Nanobody designs against a Cutibacterium acnes phosphoribosyl-ATP pyrophosphatase

Target sequence: MSKTFEELFAELAIKSQTRPAGSGTVEELDRGVHAIGKKIVEEASEVWMAAEHEGNERLAEEICQEIYHLQVMMIKQGLSLDDVYKHL

Starting nanobody (VHH): QVQLVESGGGPVEAGGSLRLSCAASGRTSDILAIAWFRQAPGKEREFLSVLLWSSDSTSIADSVKGRFTMSRDPAKITVYLQMNGLKPEDTAVYYCAAFTRSLLYIPRFTLDDLDWGQGTQVTVSS

Structure prediction before any mutation:
Amino acid sequence: MSKTFEELFAELAIKSQTRPAGSGTVEELDRGVHAIGKKIVEEASEVWMAAEHEGNERLAEEICQEIYHLQVMMIKQGLSLDDVYKHL
Amino acid sequence: QVQLVESGGGPVEAGGSLRLSCAASGRTSDILAIAWFRQAPGKEREFLSVLLWSSDSTSIADSVKGRFTMSRDPAKITVYLQMNGLKPEDTAVYYCAAFTRSLLYIPRFTLDDLDWGQGTQVTVSS
């Protein structure tokens, strides 16, 4: 089953609290804002390069990765969905 | 709010098995996940397992992997924790807690924001 943006955010929020061993999300959260920010910037460039050179299947994968790291930042900084959505 | 009631605890001999139940009521359509925790005397609350409602996927803590499994009854808003090979160190109060849609809208969401059950005692004798 595919996940929605809200379902992914909920899963990451749950994971932040249950802290399963070996979780890349927990490791990234523990590394902090600087490390998460570097992932966001890296993934933004991958989205761009995929759009320019790699086709839409790859682009969609990279966009999903970008969404993931943006949601990790939201959880790290304590933002709710509403904190973000109110600016749309 | 979701109300949770645990049951199925009690005394059990080492090596034995128990199945805990967690029955949910109230705004059950808001449930995103139900999790099991336990708290032994003098220790912090320990995460055991979580079941995600939409996918039925479960995650089990390494400390109990292979001995504990989590499932749900698709006909009821009830989850179970099957505990096999019980040891004296499994003695604790066992809690279920619900992650609800409210988590999407609570800044700085933490475990304190969950809907917690009252707990059920499990006592494993040697």

The site was mostly helical. Binder Leu52 (CDR2), Phe99 (CDR3) and Phe47 (framework) lay against target Glu11, Ile14 and Thr18, respectively, while more of CDR3 reached target Phe9, Ala10, Gln17 and the stretch from Gln77 to Asp82. Numbering is sequential along each chain and follows no antibody scheme.

All structures and binding effects were computed rather than measured, and could be mistaken. Each mutant was made from the baseline, the best binder up to that point, and compared with it.

Replacing Leu103 with Phe, Tyr105 with Asn and Leu111 with Tyr, all in CDR3, left a weaker predicted binder. Phe103 found target Ala10 and Ala13, and Tyr111 stayed on target Gln17, but the smaller Asn105 kept target Asp82 while losing Leu81. That loss may have outweighed the gain.

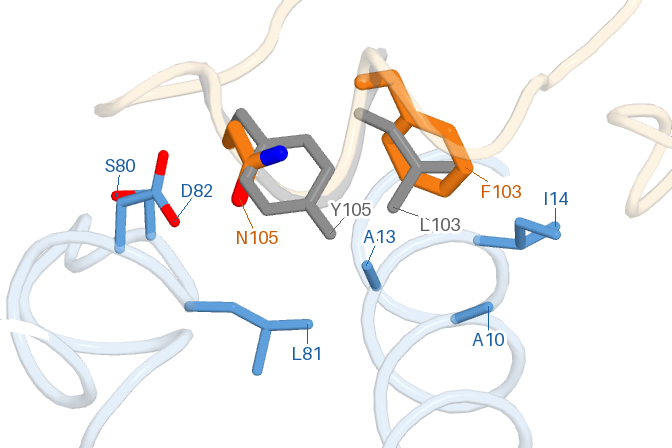
Tyr105 to Asn and Leu103 to Phe near target Ala10, Ala13, Leu81 and Asp82, with old side chains gray, new ones orange and target residues blue. Throughout, dashed lines are the polar contacts of just the one model drawn; only those that persist from model to model count as bonds in the text.

Phe99 to Leu, Arg108 to Tyr and Leu111 to Ser, in CDR3, ranked far below the baseline in predicted binding. The original residues had touched target Ile14, Gln77, Gly78 and Gln17. The mutant could not be placed reliably, so its contacts offered no explanation.

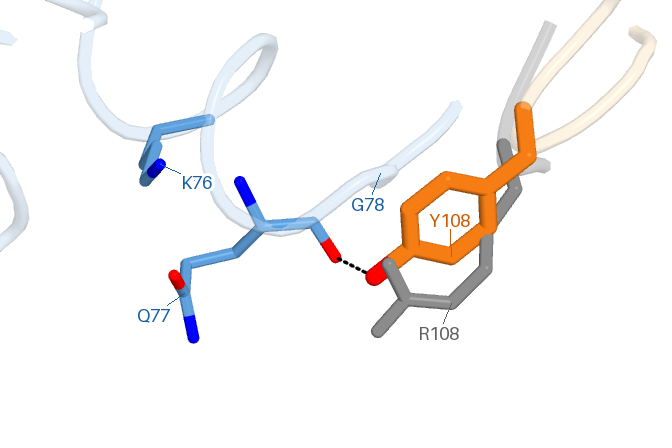
Arg108 to Tyr beside target Lys76, Gln77 and Gly78.

Carrying Leu104 to Val in CDR3, the binder formed a stronger modelled interaction, and this became the baseline. Valine gave up target Phe9 and Ala10 but kept the backbone hydrogen bond and packing with Leu81. Binder Leu32 gained target Glu6, and binder Leu52 gained target Lys3 and Glu7, suggesting that the shorter side chain let neighboring loops settle closer.

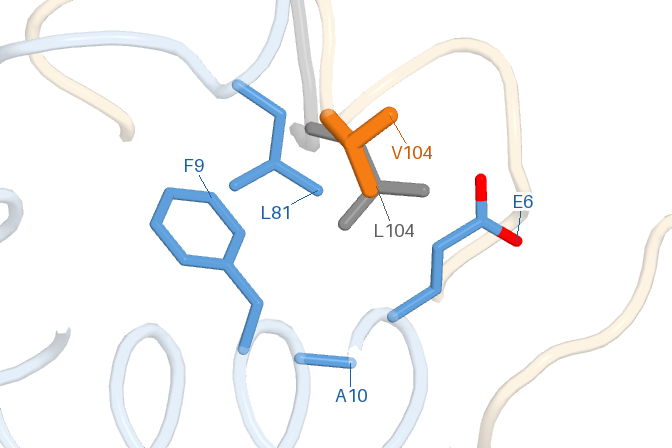
Leu104 to Val among target Glu6, Phe9, Ala10 and Leu81.

Arg101 to Leu, in CDR3, was classed as reducing predicted affinity. Arginine had formed a salt bridge with target Glu6, whereas leucine only grazed Glu6 and Ala10. A hydrocarbon side chain cannot pair with a carboxylate, which probably explained the loss.

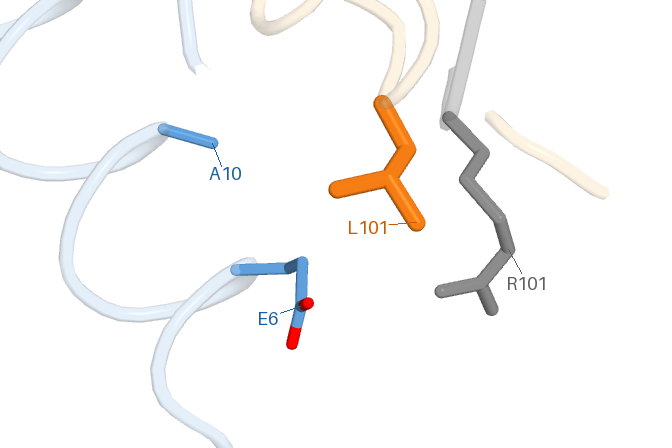
Arg101 to Leu near target Glu6 and Ala10.

The computed effect of Ser54 to Arg and Asp56 to Gly in CDR2, with Val104 to Leu, was detrimental. Arg54 traded serine's hydrogen bonds to target Ser2 and Glu7 for a Glu7 salt bridge, and position 56 made no lasting contact either way. Leu104 regained target Phe9 and Ala10, but the binder's Leu32 lost target Glu6 and its Leu52 lost target Lys3, partly undoing the earlier gain.

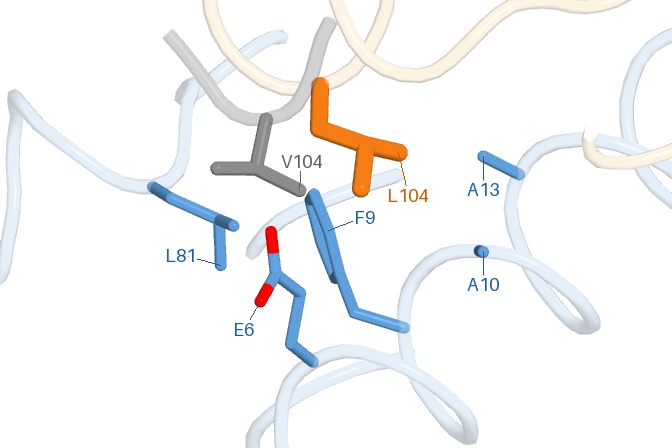
Val104 to Leu among target Glu6, Phe9, Ala10, Ala13 and Leu81.

Introducing Phe109 to Leu, Leu111 to Gln and Asp113 to Arg in CDR3 sharply lowered predicted binding. No dependable pose emerged. Phe109 and Leu111 had together covered target Ala13, Ile14, Gln17 and Thr18, while Asp113 had no steady partner, so thinning that hydrophobic cover was a plausible cause.

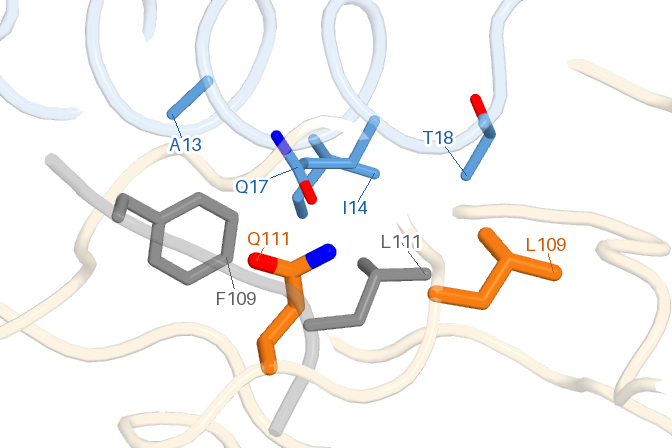
Phe109 to Leu and Leu111 to Gln, overlaid on the baseline pose, near target Ala13, Ile14, Gln17 and Thr18.

Ser54 to Trp, with Val104 to Ile and Ile106 to Gln in CDR3, left a much weaker predicted binder. Tryptophan lay across target Glu7, Ala10 and Glu11 but lost serine's hydrogen bonds. Ile104 still held target Leu81, and position 106 still only brushed target Ser80, pointing tentatively to a bulky ring fitting poorly among the acidic residues.

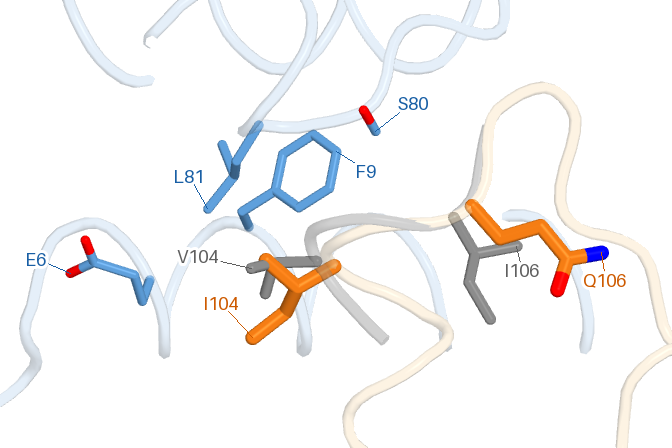
Val104 to Ile and Ile106 to Gln near target Glu6, Phe9, Ser80 and Leu81.

Ser55 to Gly in CDR2, with Phe99 to His and Arg108 to Pro, compared very poorly with the baseline in the predictions. The binding mode was uncertain. Glycine lacks the hydroxyl that had bonded to target Glu7, histidine is polar for the target's Ala10, Ala13 and Ile14 patch, and proline has no backbone NH to offer target Gly78. Any of these could have mattered.

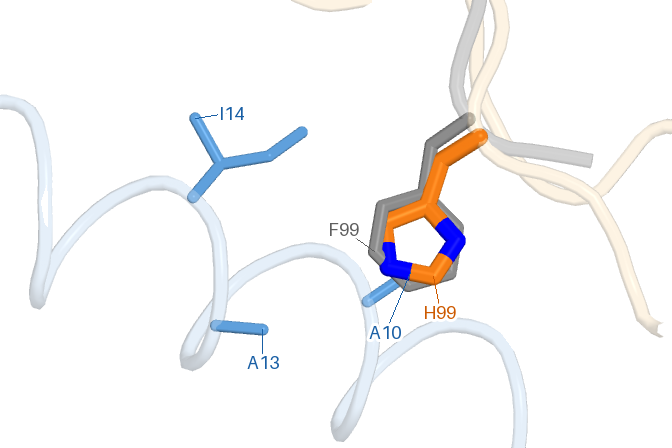
Phe99 to His beside target Ala10, Ala13 and Ile14.

With Leu52 to Gly, Tyr105 to Phe and, in CDR3, Thr110 to Ser, the modelled interaction roughly matched the baseline, which was retained. Gly52 lost most of leucine's contact with target Lys3, Glu7 and Glu11. Phe105 stayed against target Asp82, and Ser110, like threonine, skimmed target Gln17. Leu52 therefore looked dispensable, although new contacts elsewhere may have compensated.

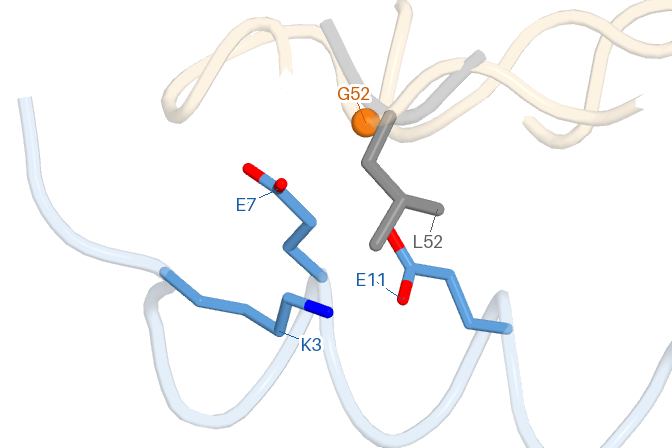
Leu52 to Gly near target Lys3, Glu7 and Glu11.

Arg101 to Tyr came out as affinity-reducing in the calculation. The ring still rested against target Glu6, but the salt bridge disappeared, as did the backbone hydrogen bond from binder Trp53 to target Glu7. Together with the leucine result, this suggested that position 101 needed charge as well as contact.

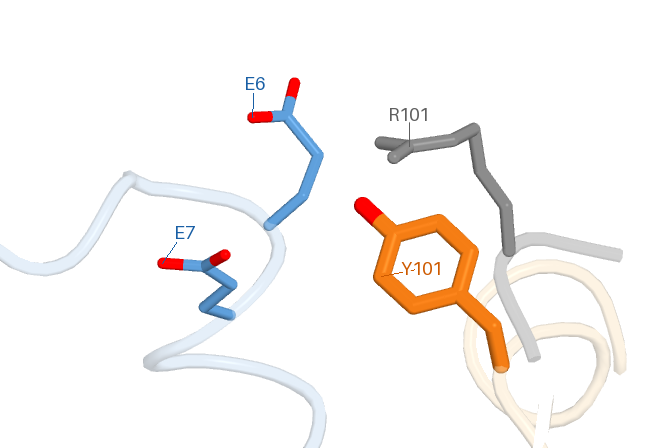
Arg101 to Tyr near target Glu6 and Glu7.

The predicted effect of Leu32 to Phe in CDR1, with Arg101 to Pro and Arg108 to Leu, was strongly detrimental. Phe32 shifted from target Glu6 to Glu7 while keeping Ala10, and Pro101 lost Glu6 altogether. Leu108 retained the backbone bond to target Gly78 without the packing. The missing salt bridge probably accounted for part of the drop.

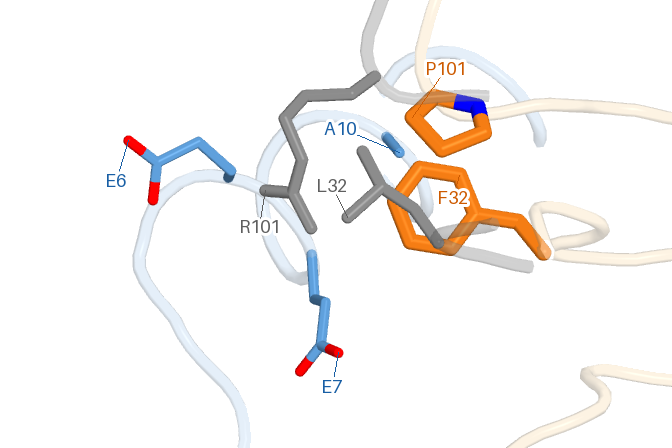
Leu32 to Phe and Arg101 to Pro near target Glu6, Glu7 and Ala10.

Introducing Phe99 to Gly, Val104 to Tyr and Thr110 to Ala was expected to lower binding greatly. Tyr104 added contact with target Glu6 and backbone bonds to Ser80 and Asp82, and Ala110 changed little. However, Gly99 left the target's Ala10, Ala13 and Ile14 patch without its ring, and binder Arg101 lost its salt bridge. The extra bonds apparently could not make up for this.

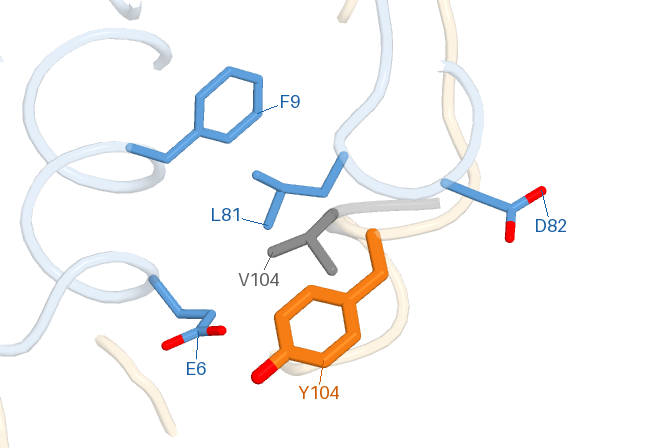
Val104 to Tyr among target Glu6, Phe9, Leu81 and Asp82.

Ser55 to Asn, Phe99 to Thr and Leu111 to Asn made a far weaker predicted binder. Its position on the target was unresolved. Small polar groups had replaced the hydrophobic residues over target Ile14 and Thr18, and the serine at target Glu7 was gone too, so the cause could not be isolated.

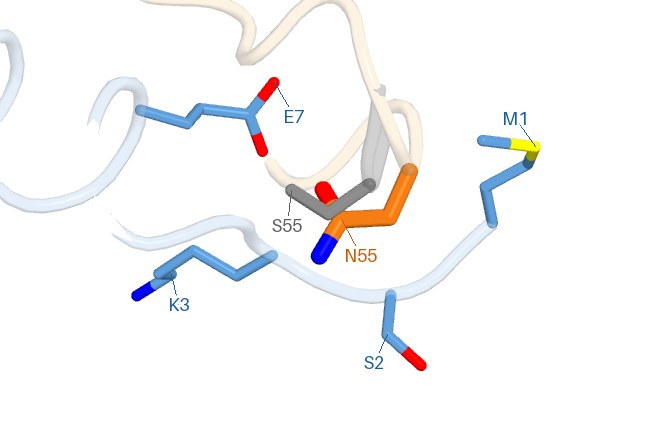
Ser55 to Asn, overlaid on the baseline pose, near target Met1, Ser2, Lys3 and Glu7.

Ser54 to Arg, Val104 to Leu and Tyr105 to Arg outranked the baseline in predicted binding and replaced it. Arg54 lay against target Met1 and Thr4 while keeping the backbone bond to Glu7. Leu104 added target Glu6, and Arg105 added a salt bridge to target Asp82. The first two replacements had fared worse alongside Gly56 and Tyr105, so the difference lay in gaining Arg105, keeping Asp56, or both.

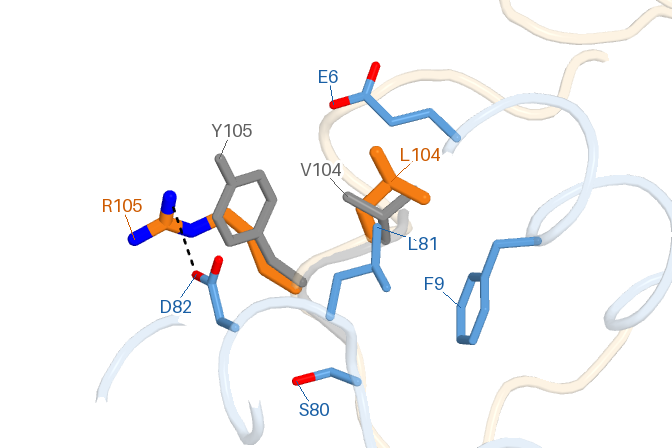
Val104 to Leu and Tyr105 to Arg near target Glu6, Phe9, Ser80, Leu81 and Asp82.

Carrying Arg54 to Ser, Ser55 to Asp and Phe99 to Gly, the binder had a much weaker modelled interaction. Binder positions 53 to 55 lost their hydrogen bonds to target Glu7, possibly because Asp55 brought a like charge close to it. Gly99 again withdrew from target Ala10, Ala13 and Ile14.

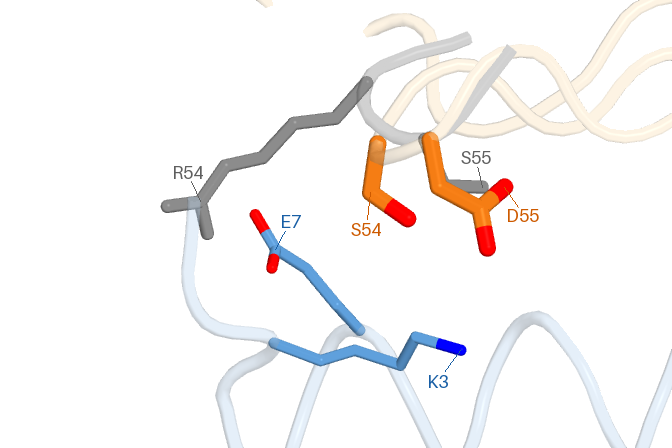
Arg54 to Ser and Ser55 to Asp near target Lys3 and Glu7, with the baseline overlaid on the mutant's pose.

Val50 to Leu in CDR2, with Leu103 to Ser and Arg105 to Lys, was classed as enhancing predicted affinity and was carried forward. Valine had only grazed target Ile14, whereas the longer leucine reached Glu11. Position 103 had no steady contact before or after, and Lys105 touched target Asp82 without the salt bridge. The Leu50 contact may have helped, and that bridge seemed unnecessary.

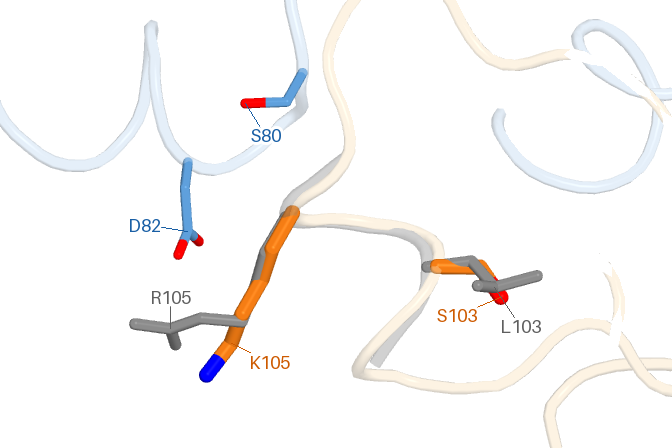
Arg105 to Lys and Leu103 to Ser near target Ser80 and Asp82.

The computed effect of Ser55 to His, with Lys105 to Thr and Pro107 to Leu in CDR3, was severely detrimental. His55 added bonds to the backbone of target Met1 and Ser2, but binder positions 53 and 55 lost their backbone bonds to target Glu7. Thr105 still touched target Asp82, and Leu107 stayed peripheral. The larger residue may have displaced CDR2, or losing proline may have loosened CDR3.

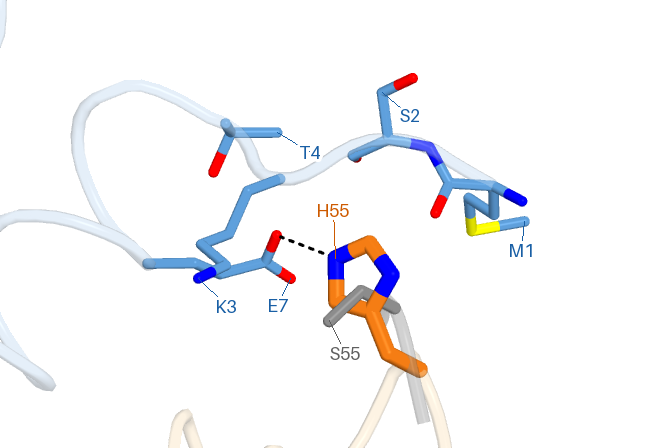
Ser55 to His among target Met1, Ser2, Lys3, Thr4 and Glu7.

Introducing Phe99 to Met, Pro107 to Asn and Phe109 to Thr cut predicted binding steeply. Met99 kept target Ala10 and Ile14 but lost Ala13. Thr109 gave up target Ala13, Ile14 and the bond to Gln17. Asn107 made no lasting contact, and neighboring Arg108 lost its backbone bond to target Gly78. Removing both rings probably left the helix poorly covered.

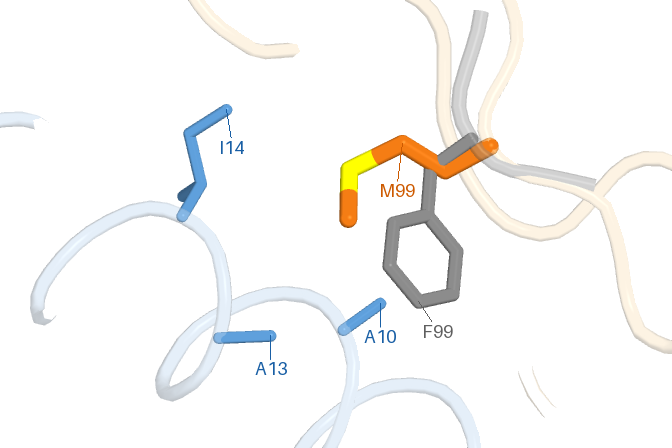
Phe99 to Met beside target Ala10, Ala13 and Ile14.

Leu52 to Lys, Ile106 to His and Leu111 to Asn left a much weaker predicted binder. No trustworthy pose was found. Since Gly52 had been tolerated and Ile106 hardly met the target, losing Leu111 from target Gln17 and Thr18 was a reasonable suspect, though lysine might also have fitted badly beside target Lys3.

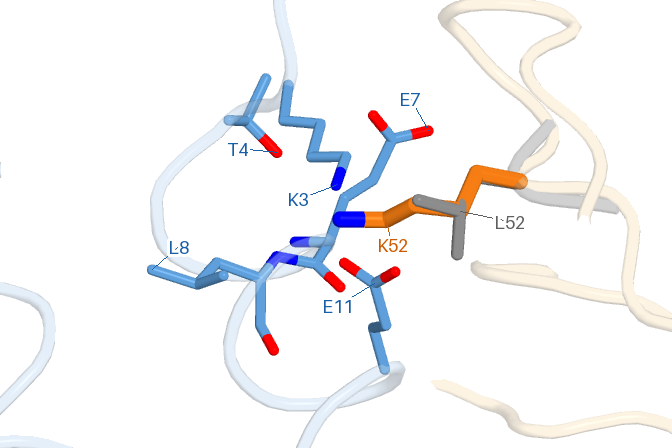
Leu52 to Lys, overlaid on the baseline pose, near target Lys3, Thr4, Glu7, Leu8 and Glu11.

The best design overall combined Val50 to Leu, Ser54 to Arg, Leu103 to Ser and Tyr105 to Lys, with position 104 back at leucine. It was predicted to bind far better than the start, through a confidently modelled interface.

Final sequence: QVQLVESGGGPVEAGGSLRLSCAASGRTSDILAIAWFRQAPGKEREFLSLLLWRSDSTSIADSVKGRFTMSRDPAKITVYLQMNGLKPEDTAVYYCAAFTRSSLKIPRFTLDDLDWGQGTQVTVSS

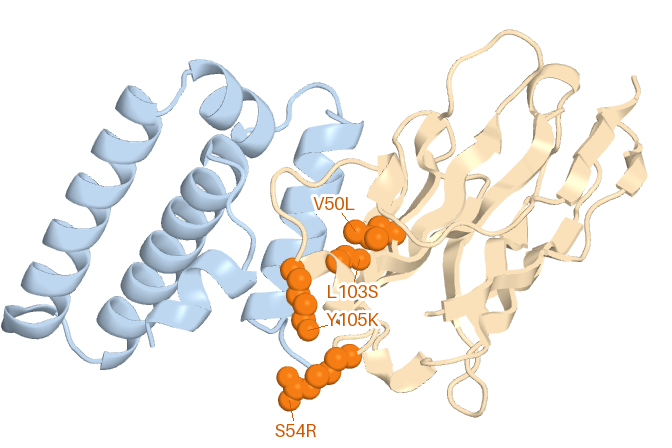
The final complex, with the target pale blue, the binder pale orange and side chains that differ from the start as orange spheres.

The predictions favored hydrophobic cover along the target's first helix: aromatic binder residues at 99 and 109 over target Ala10, Ala13 and Ile14, and Leu111 over target Gln17 and Thr18. At the helix's acidic end, they favored binder Arg101 for target Glu6 and a small, hydrogen-bonding Ser55 for target Glu7. Along the other stretch, they favored backbone pairing of binder Arg108 with target Gly78, leucine or valine at 104 against target Leu81, and arginine or lysine at 105 beside target Asp82. Leu50 and Arg54 suited the best combination, while binder positions 52, 103 and 110 appeared more forgiving.

The predictions argued against uncharged residues at 101, small or polar ones at 99, 109 and 111, and bulk or negative charge at 55. Of these, only position 101 was tested alone, so the rest were inferred from combined replacements. Added contacts often failed to help when the Glu6 salt bridge, the Glu7 hydrogen bonds or the aromatic cover was lost.